# Designing a minibinder for a phosphate transport regulator

The target was a phosphate transport regulator from Pseudomonadota.

Target sequence: MVFGINLLPQDTKFFELLSLTSELSNTSVHLLKDLTIEEDRDNAYKLARDIENAKHKAKEVTYEITEKLSRTLITPFDHEDIHRLSRGLYKILKYCEKAQERLIAFQLRPFQNDFFKLTSNMVEASDVVHDMVKNLKKLKDTKPVHDKCALIHNIEANTDQLLNQLTIDLYHYENDFKQILIRKEMYALMESIVDRHRDVANVILEVVLKHS

Starting minibinder: QFDFSSSSSSDREILLALLLIFDYFSFYNGDGSDKILDIFSEFLRNFFETGNLSSALNDFLDRLAALDEDDD

The predicted pose of the binder on its target:
Amino acid sequence: MVFGINLLPQDTKFFELLSLTSELSNTSVHLLKDLTIEEDRDNAYKLARDIENAKHKAKEVTYEITEKLSRTLITPFDHEDIHRLSRGLYKILKYCEKAQERLIAFQLRPFQNDFFKLTSNMVEASDVVHDMVKNLKKLKDTKPVHDKCALIHNIEANTDQLLNQLTIDLYHYENDFKQILIRKEMYALMESIVDRHRDVANVILEVVLKHS
Amino acid sequence: QFDFSSSSSSDREILLALLLIFDYFSFYNGDGSDKILDIFSEFLRNFFETGNLSSALNDFLDRLAALDEDDD
Repeated sequence: MVFGINLLPQDTKFFELLSLTSELSNTSVHLLKDLTIEEDRDNAYKLARDIENAKHKAKEVTYEITEKLSRTLITPFDHEDIHRLSRGLYKILKYCEKAQERLIAFQLRPFQNDFFKLTSNMVEASDVVHDMVKNLKKLKDTKPVHDKCALIHNIEANTDQLLNQLTIDLYHYENDFKQILIRKEMYALMESIVDRHRDVANVILEVVLKHS
Repeated sequence: QFDFSSSSSSDREILLALLLIFDYFSFYNGDGSDKILDIFSEFLRNFFETGNLSSALNDFLDRLAALDEDDD
């Protein structure tokens, strides 16, 4: 694989735009974790606004990627894969935005300690995937990429197990259905965020395999 | 806005059944779970905005049925 050797000037821009989208996604995941433990209402609103702004910026970057694809015949890898990465990363921001809306709109009782293992898994997955995207144009060997995909799949498996227990506890011990419904939505959003990171990692592996 | 703490016993049973249906579809449609989540989120929006459980539930079930039809 020789991305760097055959890279045209406009090809660097696609990697830059994907890296920027990934940075916004990674920032939003970290802000969402911070929001779930934030006790000060004014600071919570600031965190929520920062998540919203990151999504708005990522939408602009996604539009720029789409526009450049419509004008660029030869790209560093398949148009479809550039779209898949862009859309996968943007979905993460979309779900972080929905999660912050729920946290701000509803007075939820504090989350339990097992929930924070979930947000830690989410952040770890995000950090790994962001590193993969940042280094995408420099990737030469499939082994390191495969190892990072395996790590993400392990995080996903651990997340699924944790969510099963959290869901069981929610249904058995929570009596306020407003809390049940919104907390269940939050669990599903966190699971989807981890799953979207798995999807992005898998697309990166596919891209590297095609060019190795 | 509907007060969930004063909901009837049948409303609570219906909401619990819906959550179990959501969990079942999410488990067995792992690759398509984003679509299931979007449908659930739309149910919550409709239910909280209208207070009409029957209408929101019917829309939720209709959207789930449409997912099976797309799987030709």

Every structure and every effect on binding described here came from computation, and none was measured in an experiment.

## Polar contacts and the second helix

We begin on the binder's second helix, with S to R at position 41. The serine lay against the target's K98 and hydrogen-bonded to its E185. The change was predicted to impair binding, and the starting design remained the parent sequence. The variant could not be placed reliably on the target. Probably a long, positive side chain fitted poorly so close to K98.

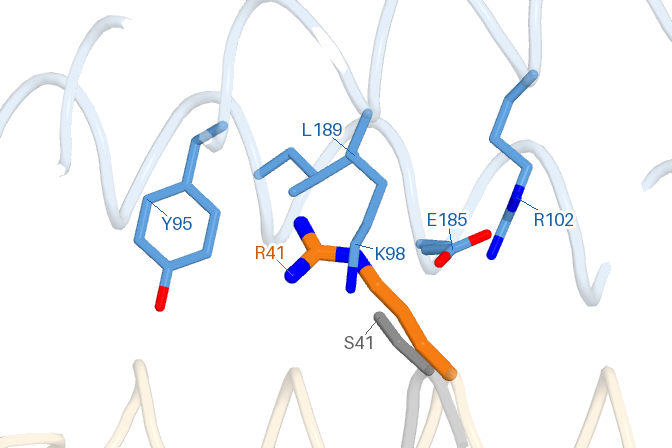
S to R at position 41, overlaid on the earlier pose near Y95, K98, R102 and E185, with the old side chain gray, the new one orange and target residues blue. In every panel, a dashed line is a polar contact in that particular model; some don't hold up in repeat predictions, and the text doesn't count them.

Round two tried D to S at position 34. This aspartate formed salt bridges with the target's K91 and R196, hydrogen-bonded to S192 and touched Y95. Predicted affinity fell, and the change was dropped. No trustworthy pose emerged, plausibly because serine lacks the negative charge that had paired with those basic residues.

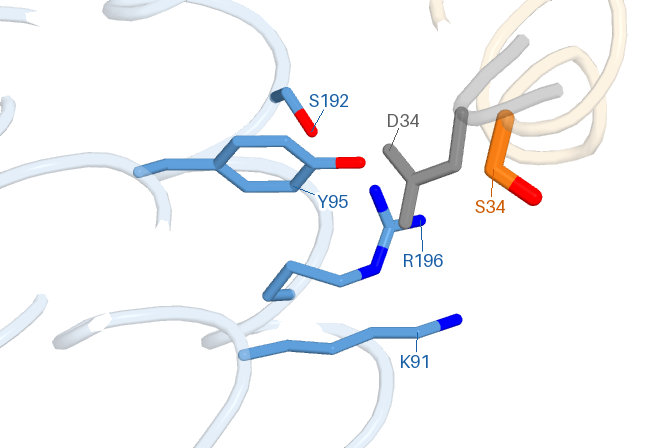
D to S at position 34, overlaid on the earlier pose beside the target's K91, Y95, S192 and R196.

Round three combined D to K at position 34 with L to Y at position 19, where a leucine on the first helix rested against the target's L181 and K184. The pair ranked worse and was set aside. Again the placement was uncertain. Lysine might have been repelled by K91 and R196, and tyrosine might have been too bulky, but this round could not separate the two.

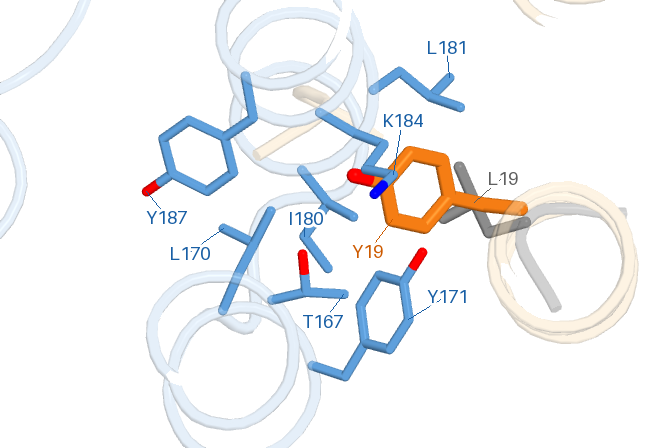
L to Y at position 19, overlaid on the earlier pose near the target's Y171, I180, L181 and K184.

Next came F to Y at position 40, whose ring lay against the target's L181, K184 and E185. This change was expected to help, and it entered the parent sequence. Tyrosine lost touch with K184 but kept L181 and E185, and it added a hydrogen bond to the backbone of L181. The binder's F47 also reached L181. The hydroxyl probably gave the ring a polar anchor at little cost in packing.

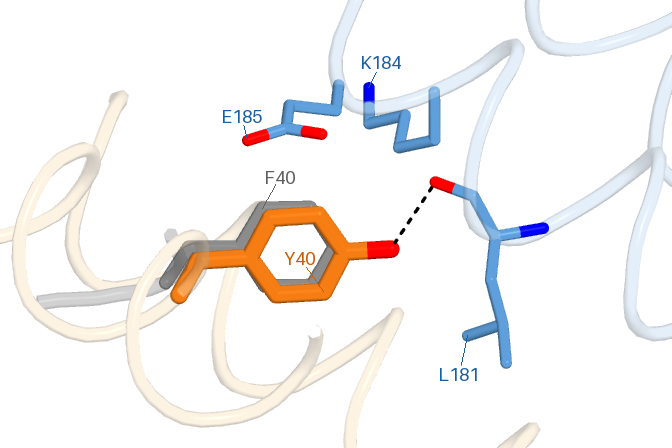
F to Y at position 40, with the target's L181, K184 and E185.

Round five applied S to R at position 41 to the new parent sequence. The serine still contacted the target's K98 and E185, and its backbone now hydrogen-bonded to R102. Predicted affinity fell sharply, so serine stayed. With no reliable pose to inspect, crowding and repulsion near K98 and R102 remained the likely explanation.

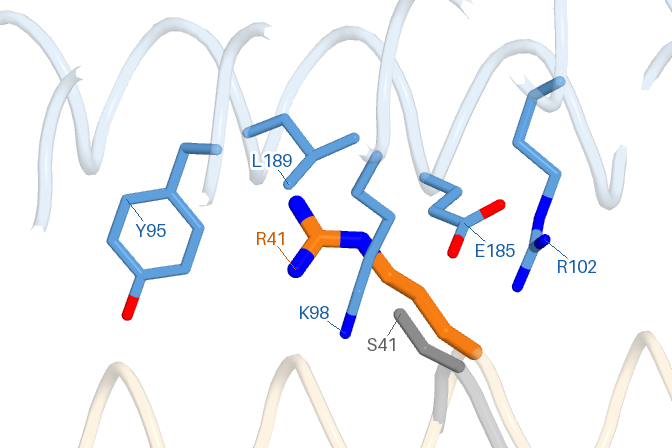
S to R at position 41, overlaid on the earlier pose among the target's K98, R102 and E185.

## Around L181 and along the neighboring helices

Round six made two changes, L to V at position 19 and L to V at position 44. The first leucine touched the target's Y171, L181 and K184, and the second touched L181 and E185. Together they were predicted to impair binding, and neither was kept. V19 lost L181, while V44 only grazed its partners. Elsewhere on the binder, F43 reached L181, S41 lost its contact with K98, and R45 came near the target's like-charged R102. Thinner packing was a plausible cause, though neither valine could be blamed alone.

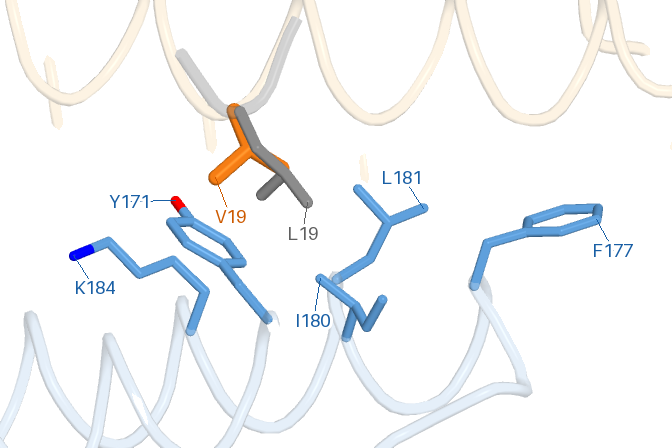
L to V at position 19, with the target's Y171, L181 and K184.

Then came D to E at position 38, where the aspartate formed a salt bridge with the target's K98. Predicted affinity was essentially unchanged, and the parent sequence stood. Glutamate found no lasting partner, and the binder's L37 lost contact with the target's Y95. Those contacts apparently contributed little in this setting.

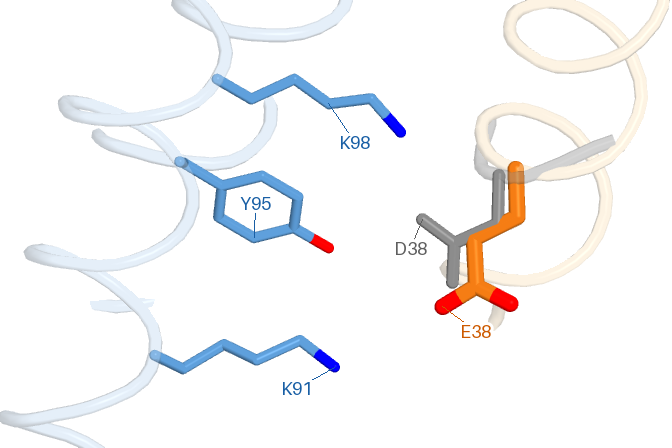
D to E at position 38, near the target's K91, Y95 and K98.

Round eight took L to V at position 19 by itself, replacing the leucine that touched the target's Y171, L181 and K184. It ranked worse, so leucine stayed. Valine retained only Y171, which the binder's L20 now touched too. In this arrangement, the shorter side chain seemed unable to reach the rest of the patch.

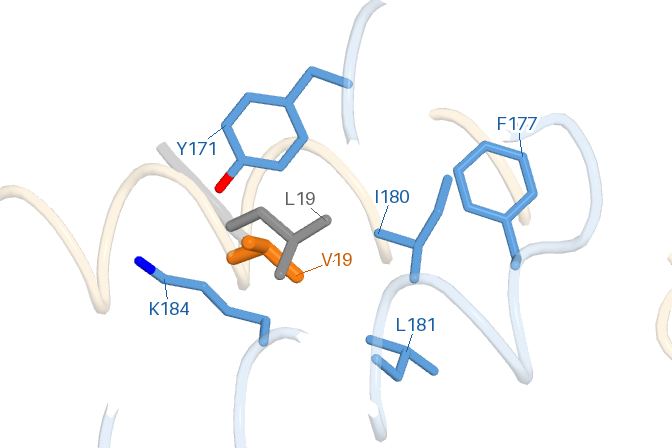
L to V at position 19, shown against the target's Y171, I180, L181 and K184.

Round nine was I to V at position 36, a residue with no persistent contact with the target. The change was predicted to improve binding and was carried forward. Valine made no such contact either, but the binder's R12 gained a hydrogen bond to the backbone of the target's N175, and its D34 gained one to S192. A subtle shift of the helices was possible, although the contacts did not reveal how valine would cause it.

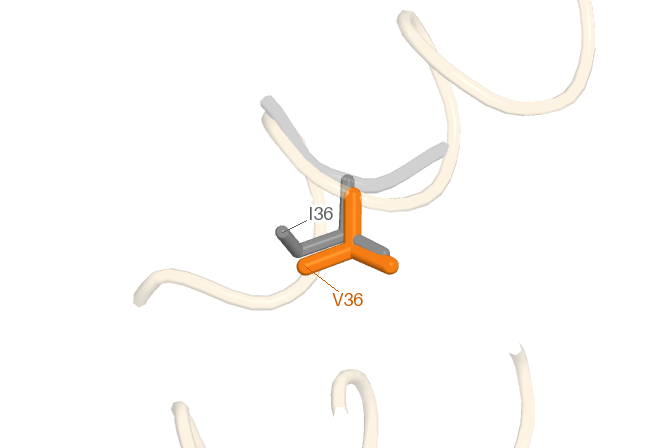
I to V at position 36, with no target residue close enough to be drawn.

## Charged residues and the K184 patch

Round ten introduced D to L at position 23. The aspartate hydrogen-bonded to the target's Y171 and formed a salt bridge with K184. This was expected to hurt badly, and it was discarded. The binder's position became uncertain. Leucine can make neither interaction, which suggested that this site needed a polar, probably acidic, partner.

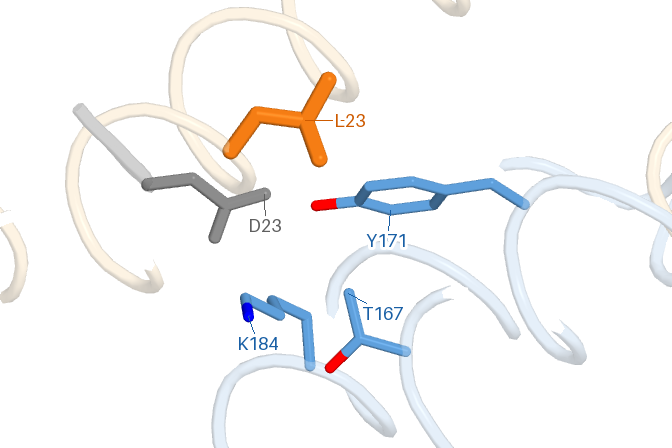
D to L at position 23, overlaid on the earlier pose beside the target's T167, Y171 and K184.

Round eleven reversed a charge, R to D at position 45, where the arginine had no regular partner on the target. Predicted affinity rose, and this became the parent sequence. D45 formed salt bridges with the target's K98 and R102, though it also sat near the acidic E101. The binder's D38 gained a salt bridge with K94 and its D34 settled against R196, while its R12 lost the bond to the N175 backbone. The patch was mostly positive, so attraction probably outweighed the repulsion from E101.

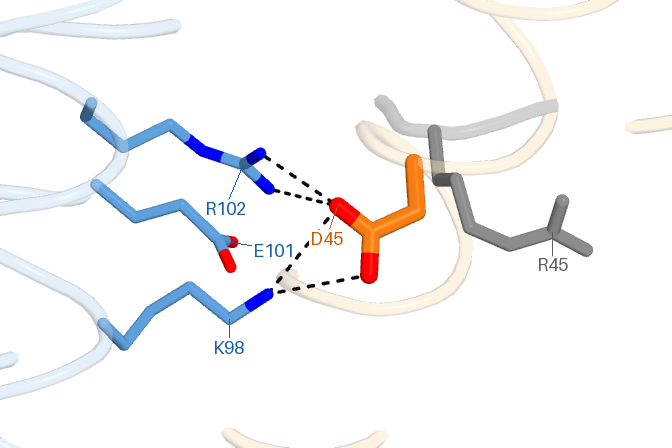
R to D at position 45, with the target's K98, E101 and R102.

Next was F to M at position 22, where the ring rested on the target's K184 and A188. The variant ranked worse and was not retained. Methionine held neither contact, although the binder's L15 picked up L181. A broad, rigid ring likely covered alanine and the hydrocarbon stem of lysine better than a flexible chain could.

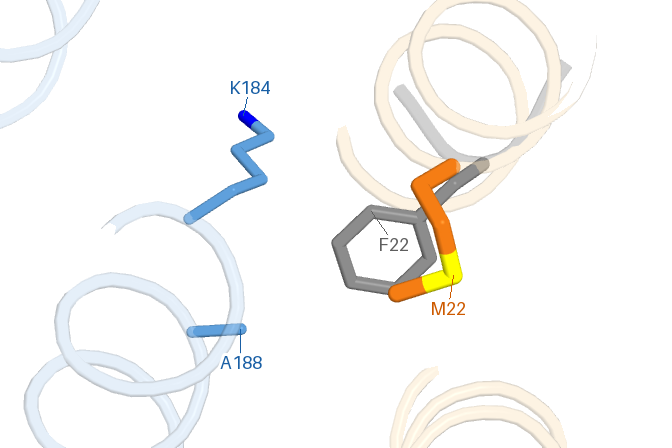
F to M at position 22, beside the target's K184 and A188.

## The first helix, the N terminus and position 41

Round thirteen paired L to A at position 15 with L to V at position 19. L15 touched the target's F177, and L19 touched Y171, L181 and K184. The pair was predicted to improve binding, and both changes joined the parent sequence. Despite its size, A15 contacted F177, I180 and L181, while V19 kept Y171 and K184. The binder's R12 gained hydrogen bonds to the backbones of Y171 and E174. The target's F177 lost the binder's F4, R12 and L16 but gained D11.

Recall that valine alone had ranked worse in an earlier parent sequence. Perhaps the two smaller residues together let the helix settle closer, but alanine was never tried alone, so the credit belonged to the pair.

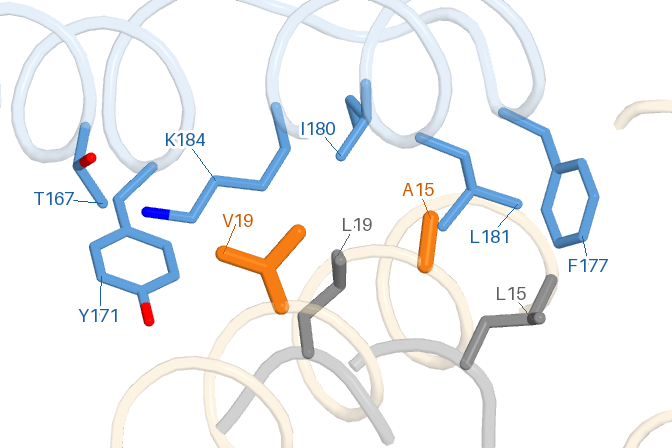
L to A at position 15 and L to V at position 19, with the target's Y171, F177, I180, L181 and K184.

Round fourteen tried S to A at position 9, where the serine did not engage the target. The variant ranked about level, and serine stayed. Alanine was just as uninvolved, as one might expect away from the interface.

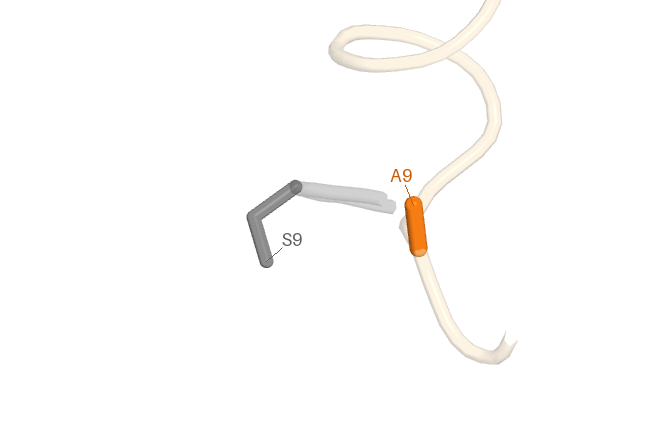
S to A at position 9, with the old binder overlaid on the new pose and no target residue close enough to be drawn.

Round fifteen combined Q to G at position 1 with S to R at position 41. The glutamine had no stable contact with the target, while the serine hydrogen-bonded to E185 and, through its backbone, to R102. The variant ranked far worse and was dropped. It had no dependable pose. Arginine was the likelier cause, given its earlier results alone, though glycine's effect was not isolated.

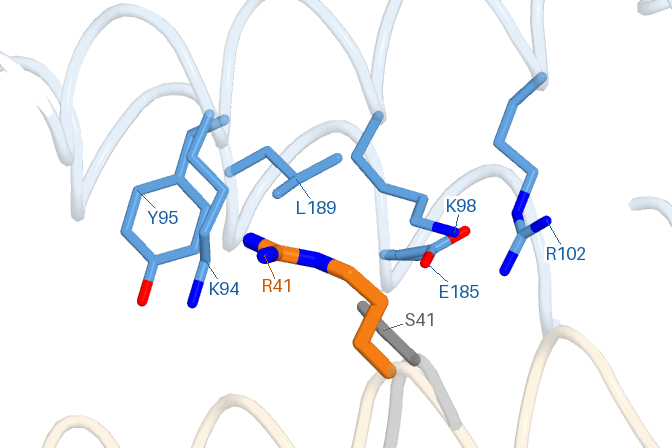
S to R at position 41, overlaid on the earlier pose near the target's K94, K98, R102 and E185.

Round sixteen made the change A to M at position 15, where alanine nestled against the target's F177, I180 and L181. Predicted affinity fell steeply, and alanine stayed. Methionine kept F177 and L181 but lost I180. The binder's R12 lost its bond to the Y171 backbone, and its L16 lost both Y171 and I180. The longer side chain probably propped the helix away from the target.

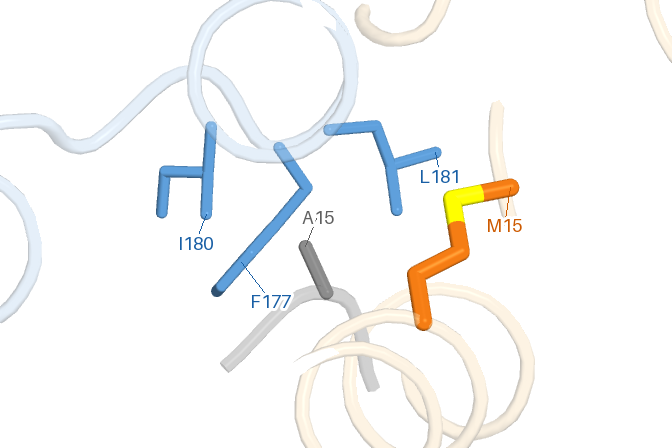
A to M at position 15, with the target's F177, I180 and L181.

## What this target asked of a binder

The best design overall came from round thirteen. It carried A15, V19, V36, Y40 and D45, ranked far better than the start, and had a confidently predicted interface.

Final sequence: QFDFSSSSSSDREIALALVLIFDYFSFYNGDGSDKVLDIYSEFLDNFFETGNLSSALNDFLDRLAALDEDDD

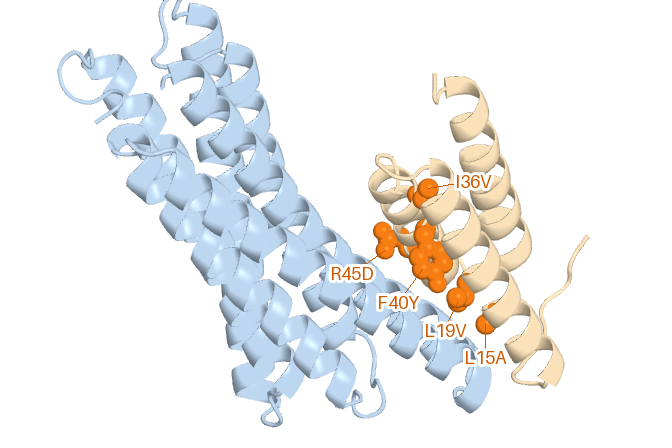
The final complex, with the target pale blue, the binder pale orange and the side chains that differ from the start as orange spheres.

The predictions favored acidic binder residues opposite the target's positive charges: D23 for K184, D34 for K91 and R196, and D45 for K98 and R102. Between the target's R102 and E185, they favored a small, hydrogen-bonding serine at binder position 41.

They also favored a closely fitted hydrophobic surface. The binder's F22 covered the target's K184 and A188, while its Y40 and L44 met L181 and E185, with the tyrosine adding a bond to the target's backbone. The binder's L37 and F48 extended that surface, though neither was varied. Near the target's F177 and I180, the small A15 and V19 were favored as a pair, and V36 was preferred for reasons the contacts left unclear.

The predictions argued against arginine at position 41, removing the acid at 23 or 34, methionine at 15 or 22, and shortening position 19 while leucine remained at 15.